User: A lone tryptophan marks the site I am interested in on the GTP-binding protein Era from Salipiger. I have an 86-residue minibinder to go with it.

Target, possibly a single domain of the protein: MTMALATMAGAETLYVPTIHALQGDGSYRDSPLKGSEQGVSLGECQSQAKRWKAKNAQAIALAQESLGGARRDAAIEVSCEKL

Starting binder: NLSAKEKELIIFKIRLRILNIRAKLALKMLKSKKKRRRYKREWEKLLKEAKKSKNKQKMLEKLQSLIFEILADVFADDNAAADDDD

Computed backbone of the complex, before any changes:
Amino acid sequence: MTMALATMAGAETLYVPTIHALQGDGSYRDSPLKGSEQGVSLGECQSQAKRWKAKNAQAIALAQESLGGARRDAAIEVSCEKL
Amino acid sequence: NLSAKEKELIIFKIRLRILNIRAKLALKMLKSKKKRRRYKREWEKLLKEAKKSKNKQKMLEKLQSLIFEILADVFADDNAAADDDD
């Protein structure tokens, strides 16, 4: 007998969409996306990350321009961090 | 026919102008008016220091680090600061 509650809700891995912004000292500043700090499904996390990147495209481009060189693509990343 | 020192100063002034444009853009992207005022003050102080410093390269690096700090806050969109829109 399947415990549908346990297989869908209680055991679900939760993820926090997290912004990683490269700093001048070469380290990243990590910031959870507002409203999702408690964790969401992987699919929802990926959706939020995509929307955030689209909404912030101008600021992301500015950060990439400010880095120059090989680190340009790594200036801003959004990852789904497992809780 | 410019000397090496004169070329270095011209390059420095160009780099400062580019950094200043980038800083102004980053400041406009901040939602928090309080953070924007604070960073603008820090930027202006650091820019004045850079113009008189003997170590120009170190000051350019500090200015760039401040731009990254501002942008990190833009990306973080701090919950407390997002409500400040006098």

Model: The structures and binding effects that follow all come from computation rather than measurement. Each variant is built on the running best and compared with it, beginning with your starting binder.

User: What is the net effect on binding of Leu25Tyr in helix 1 with Phe75Pro in helix 3?

Model: The starting binder has no reliable placement on the target, so neither residue has contacts to describe. A net loss is predicted, though the variant cannot be placed reliably either. Proline may disrupt helix 3, but the two effects cannot be separated.

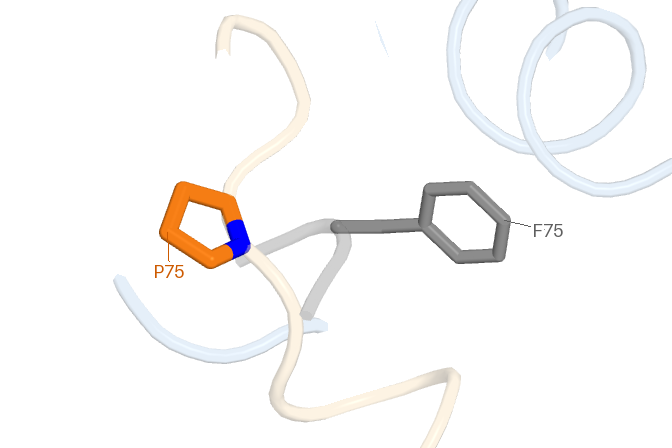
Phe75Pro, with the old side chain gray and the new one orange; target residues, blue in other close-ups, are too distant to appear. In every panel, a dashed line is a polar contact in that particular model; the text counts only contacts that most of the models share.

User: Would I regret ordering Asp78Gln, in helix 3?

Model: Asp78 has no dependable contacts to lose. No, predicted binding improves. The binder now takes a definite position, with Gln78 against target Asn56. A neutral amide may suit that spot because it sheds water more easily than a carboxylate. This becomes the running best.

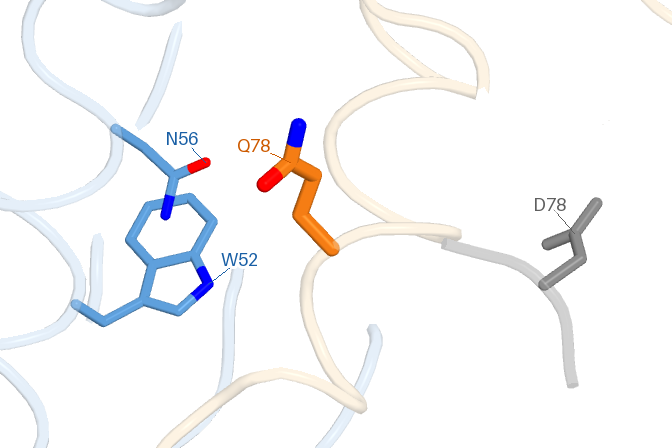
Asp78Gln beside target Trp52 and Asn56.

User: How should Ala26Ser with Phe75Leu affect complex formation?

Model: Ala26, in helix 1, grazes target Leu62, while Phe75 fills a hydrophobic pocket of target Ala21, Trp52, Ala59, Ile60, Ala63 and Ile76. Complex formation is predicted to be disfavoured, and the binder's position becomes uncertain. Leucine may underfill the pocket, although serine, a poorer helix former than alanine, could contribute.

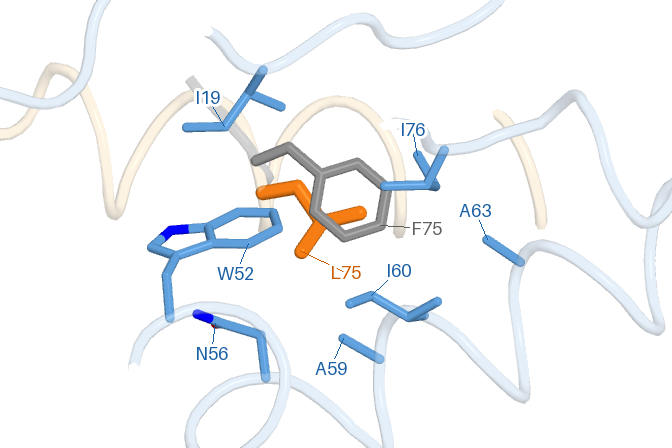
Phe75Leu among target residues including Trp52, Ala59, Ile60 and Ile76.

User: Is Phe75Asn with Asn79Ile predicted to give stronger binding than the running best?

Model: Phe75 occupies that pocket. Asn79, a helical turn along, touches target Leu33 and Lys34 and hydrogen-bonds to the backbone of target Pro32 and Lys34. No, predicted binding weakens greatly, leaving no credible arrangement of the complex. A small polar amide in the hydrophobic pocket is a plausible cause, but neither substitution is isolated.

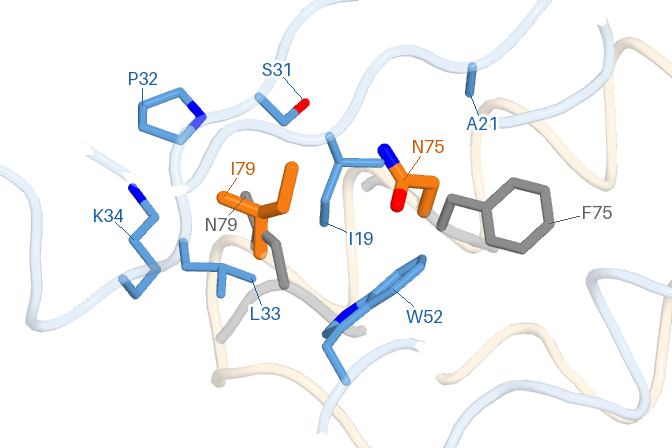
Phe75Asn and Asn79Ile overlaid on the earlier complex, near target Ala21, Pro32, Leu33, Lys34 and Trp52.

User: Is the Leu25Met variant expected to bind more tightly or more loosely?

Model: Leu25 only brushes target Leu62. The variant is predicted to bind about as well. Methionine rests more fully against Leu62, but exchanging one hydrophobic side chain for another at this edge seems to add little. Leu25 stays.

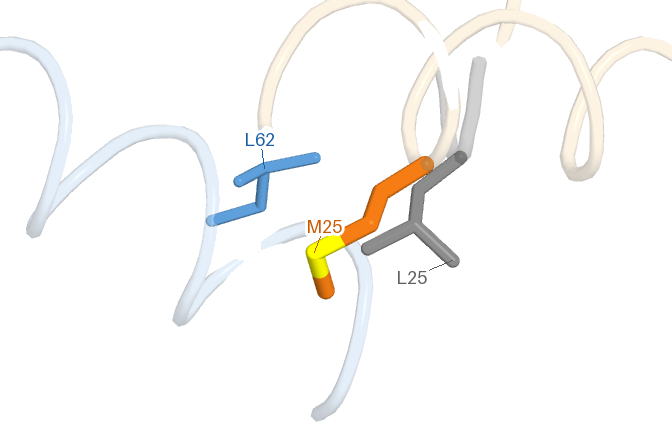
Leu25Met next to target Leu62.

User: What is the net effect of Phe68Leu, in helix 3?

Model: Phe68 lies against target Ser66 and Leu67. A net gain in binding is predicted. Leucine keeps both contacts and also meets target Gln23 and Gly24, so the smaller side chain may fit better between the target's helix and that neighbouring stretch. It joins Gln78 in the running best.

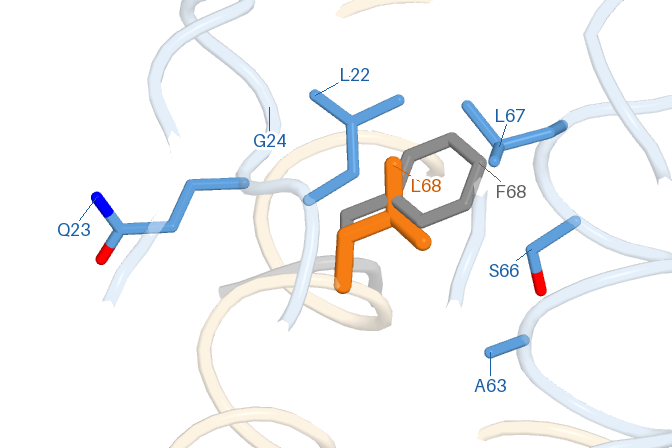
Phe68Leu with target Gln23, Gly24, Ser66 and Leu67.

User: Is Glu69Asp, next door, something I'd regret ordering?

Model: Glu69 makes no lasting contact with the target. No, binding is expected to improve. Asp69 hydrogen-bonds to the backbone of target Gly24, in a loop, perhaps because the shorter side chain holds its carboxylate in place more easily. That apparently outweighs binder Leu68 losing target Leu67, and binder Lys35 nearing the like charge of target Arg29. Asp69 is carried forward.

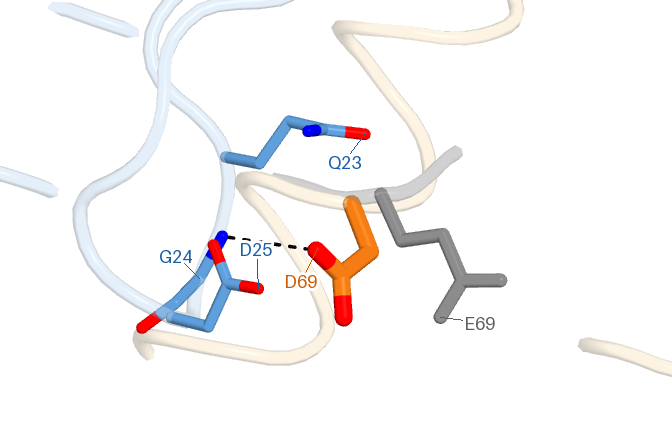
Glu69Asp beside target Gln23, Gly24 and Asp25.

User: Predict the effect of Ala82Pro on complex formation.

Model: Ala82, in the loop after helix 3, skims target Arg51 and Lys55. Complex formation is predicted to be essentially unaffected. Proline finds no stable partner, and backbone hydrogen bonds from binder Gln78 and Asn79 to target Trp52 and Lys34 disappear. The contacts do not explain why this costs so little. Ala82 remains.

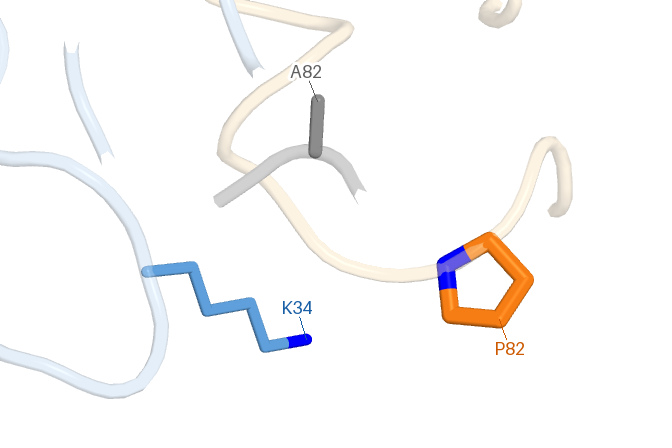
Ala82Pro near target Lys34.

User: Is Gln78Leu with Ala81Trp predicted to strengthen binding?

Model: Gln78 at this stage hydrogen-bonds through its backbone to target Trp52, and loop residue Ala81 lightly touches target Leu33, Lys34 and Gln48. No, predicted binding roughly matches the running best. Leu78 keeps the backbone bond and meets target Asn56, while Trp81 lies on target Leu33 and Gln48 and bonds through its backbone to target Lys55. These additions may be worth little, or the substitutions may offset each other. Neither is kept.

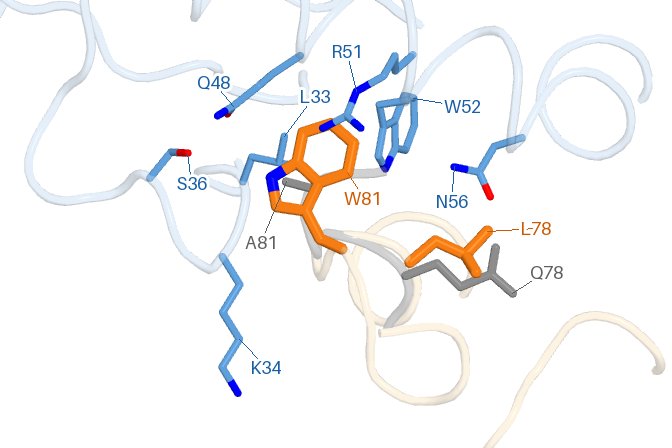
Gln78Leu and Ala81Trp with target Leu33, Gln48, Trp52 and Asn56.

User: Is modelled binding tighter or looser with Leu71Asn?

Model: Leu71, in helix 3, sits against target Leu62 and Ala63. Binding is predicted to be looser. Asparagine keeps Ala63 and hydrogen-bonds to target Ser66, but loses Leu62. Binder Arg22 also leaves Leu62, bonding to the backbone of target Glu65, and binder Phe75 loses target Ala21. The new hydrogen bonds probably fail to repay the lost hydrophobic contact.

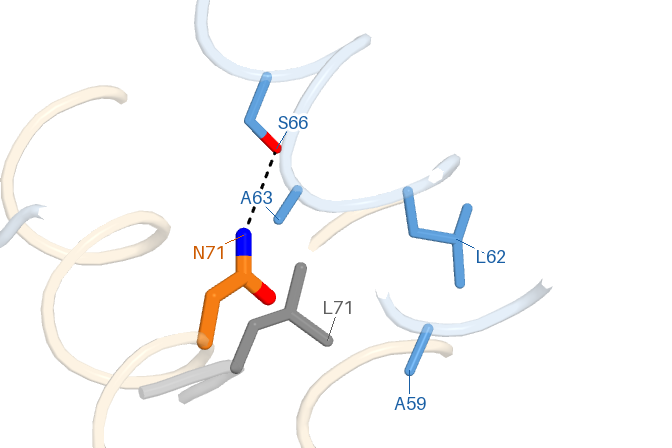
Leu71Asn facing target Ala59, Leu62, Ala63 and Ser66.

User: What is the net effect of combining Ala26Leu and Leu68Ile?

Model: Ala26 just reaches target Leu62, and Leu68 currently touches target Gly24 and Ala63. A large net loss in binding is predicted, and the binder no longer has a trustworthy placement. Leucine could crowd position 26, or isoleucine's branching near the backbone could fit poorly at 68. The pair leaves that unresolved.

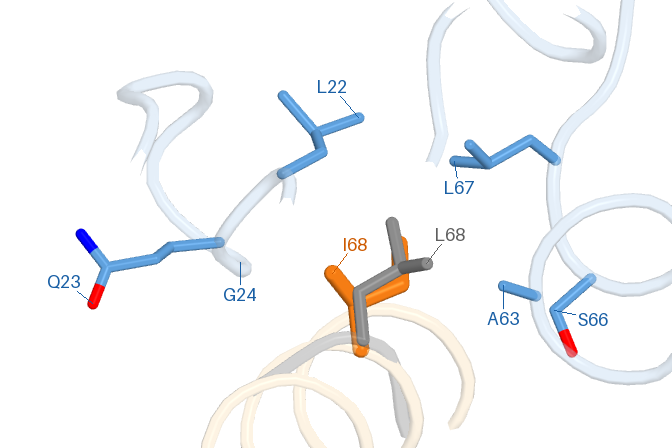
Leu68Ile among target Gln23, Gly24, Ala63, Ser66 and Leu67.

User: Would I regret ordering Ser65Leu?

Model: Ser65, in helix 3, touches target Gly24 and hydrogen-bonds to its backbone. Not really, as predicted binding is about unchanged. Leucine keeps the contact without the bond, while binder Met29 loses target Leu62 and binder Leu68 loses Gly24. The serine's bond seems dispensable, but the running best stands.

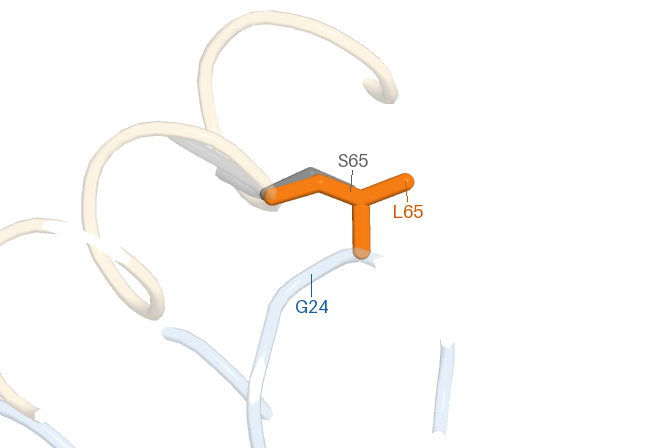
Ser65Leu beside target Gly24.

User: What do you predict for complex formation with Asn79Ala and Ala81Gly?

Model: Asn79 bonds to the backbone of target Pro32 and Lys34 and leans on Lys34, while Ala81 grazes target Leu33, Lys34 and Gln48. Complex formation is predicted to be favoured. Ala79 meets target Ser31 and keeps the backbone-to-backbone bond with Lys34, whereas Gly81 has no persistent contact. Binder Gln78 trades its backbone bond for packing against target Trp52 and Asn56, and binder Gln64 reaches target Ser66. Smaller side chains may let this end settle better, though neither substitution can be credited alone. Both enter the running best.

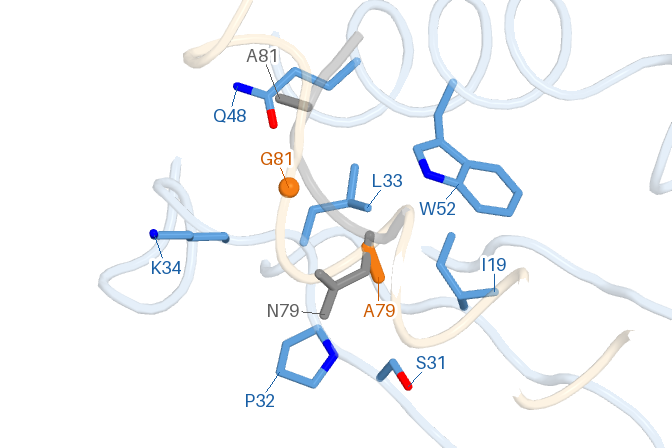
Asn79Ala and Ala81Gly with target Ser31, Pro32, Leu33, Lys34 and Trp52.

User: Is Phe75Tyr expected to bring about stronger binding?

Model: Phe75 still fills the pocket lined by target Ala21, Trp52, Ala59, Ile60, Ala63 and Ile76. No, computed binding is far weaker. Tyrosine keeps these contacts except Ala63 and hydrogen-bonds to the Ala59 backbone. Binder Gln78 gains a hydrogen bond to target Asn56 but loses its packing there and on Trp52. The pocket probably cannot bury a hydroxyl without a cost in desolvation and fit.

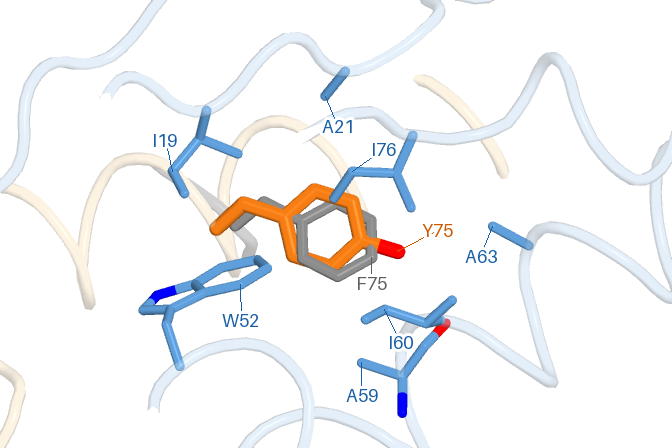
Phe75Tyr surrounded by target Ala21, Trp52, Ala59, Ile60, Ala63 and Ile76.

User: Is the Ser65Ala variant predicted to hold the target more tightly or more loosely?

Model: Ser65 still touches target Gly24 and bonds to its backbone. The variant is modelled to bind about equally well. Alanine, like leucine, keeps only the contact, again suggesting that the hydroxyl adds little. Ser65 stays.

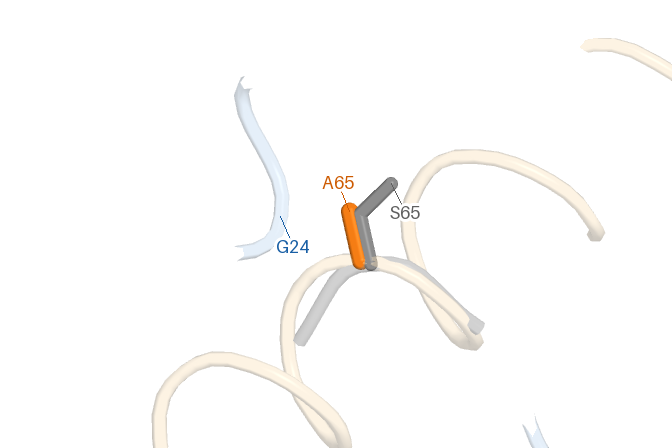
Ser65Ala next to target Gly24.

User: What is the net effect of Ile18Lys, in helix 1?

Model: Ile18 has no regular contact with the target. A large net loss in binding is predicted. Lysine has no steady contact either, so the interface does not explain the result. Possibly isoleucine supports the binder's own fold, which a charge would disturb.

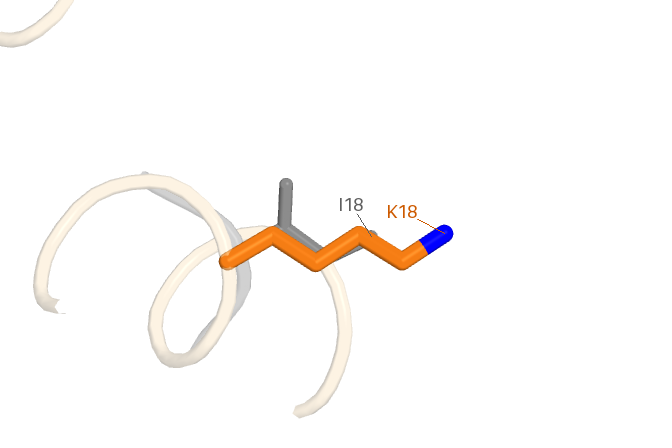
Ile18Lys, with no target residue near enough to draw.

User: Would I regret ordering Leu25Met on the present running best?

Model: Leu25 still only brushes target Leu62. Not really, since expected binding is again about the same. Methionine skims target Gln58 and Leu62, consistent with a peripheral position, and is not adopted.

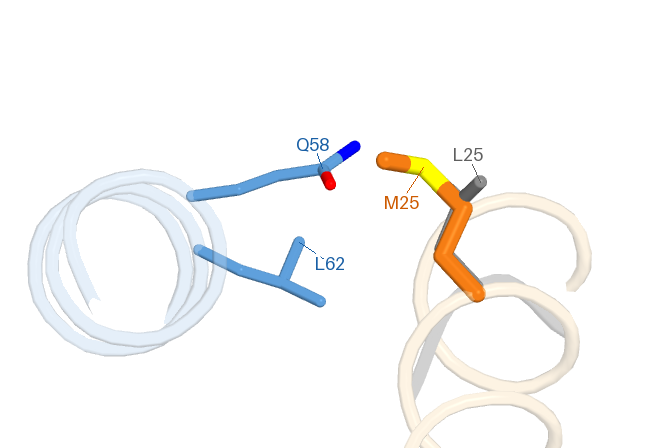
Leu25Met near target Gln58 and Leu62.

User: Predict how Ala26Trp affects complex formation.

Model: Ala26 makes only glancing contact with target Leu62. Complex formation is predicted to be strongly disfavoured. Tryptophan presses on target Ala59, Leu62 and Ala63, but binder Arg22 and Met29 both lose Leu62, and Met29 also loses target Gln58. Although binder Arg22 and Leu68 gain contacts elsewhere, the bulky ring probably wedges helix 1 out of its better fit.

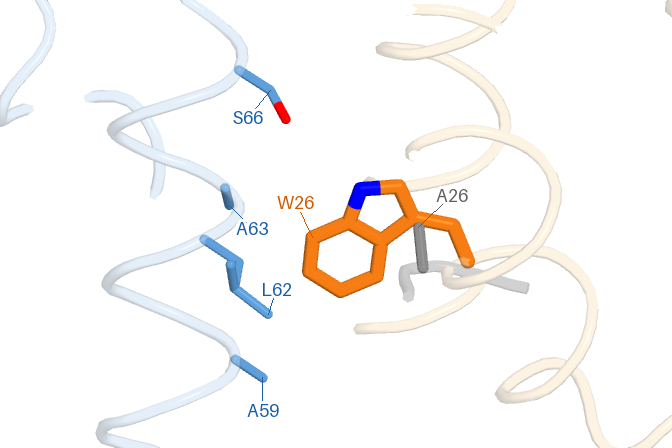
Ala26Trp against target Ala59, Leu62, Ala63 and Ser66.

User: Which design is best overall?

Model: The one carrying Phe68Leu, Glu69Asp, Asp78Gln, Asn79Ala and Ala81Gly. It is predicted to bind far better than the start, with a confidently modelled interface.

Final binder: NLSAKEKELIIFKIRLRILNIRAKLALKMLKSKKKRRRYKREWEKLLKEAKKSKNKQKMLEKLQSLILDILADVFADQAAGADDDD

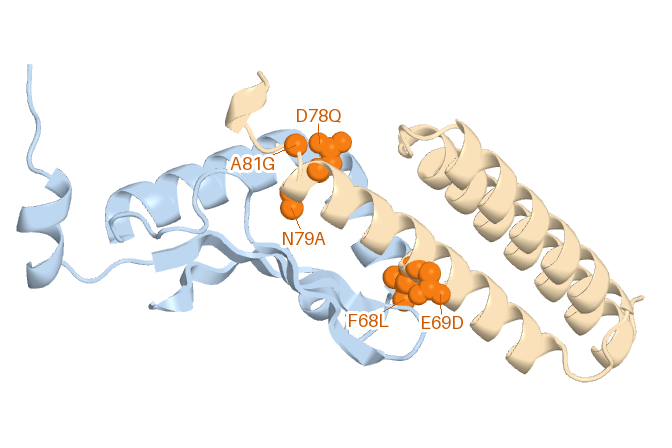
The whole final complex, with the target pale blue, the binder pale orange and the side chains that differ from the start as orange spheres.

User: What does this target want from a binder?

Model: The predictions favour an interface carried by helix 3, with phenylalanine at 75 in the hydrophobic pocket beside target Trp52 and leucine at 71 covering target Leu62 and Ala63. Near target Gly24, they prefer leucine to phenylalanine at 68 and aspartate to glutamate at 69. At the helix's end, they favour a neutral residue at 78 and, as a pair, small residues at 79 and 81.

In the final model, binder Asp73 forms a salt bridge with target Arg29, binder Gln64 bonds to the backbone of target Ser66, and binder Arg22 and Met29 rest on target Leu62, though no variant tests these positions. Binder positions 65 and 82 tolerate the substitutions tried, as 25 does methionine.

The predictions argue against polar groups at 71 or 75, even tyrosine's hydroxyl, against bulk at 26 and against lysine at 18. Overall, they favour a snug fit over extra contacts or hydrogen bonds that disturb the surrounding packing.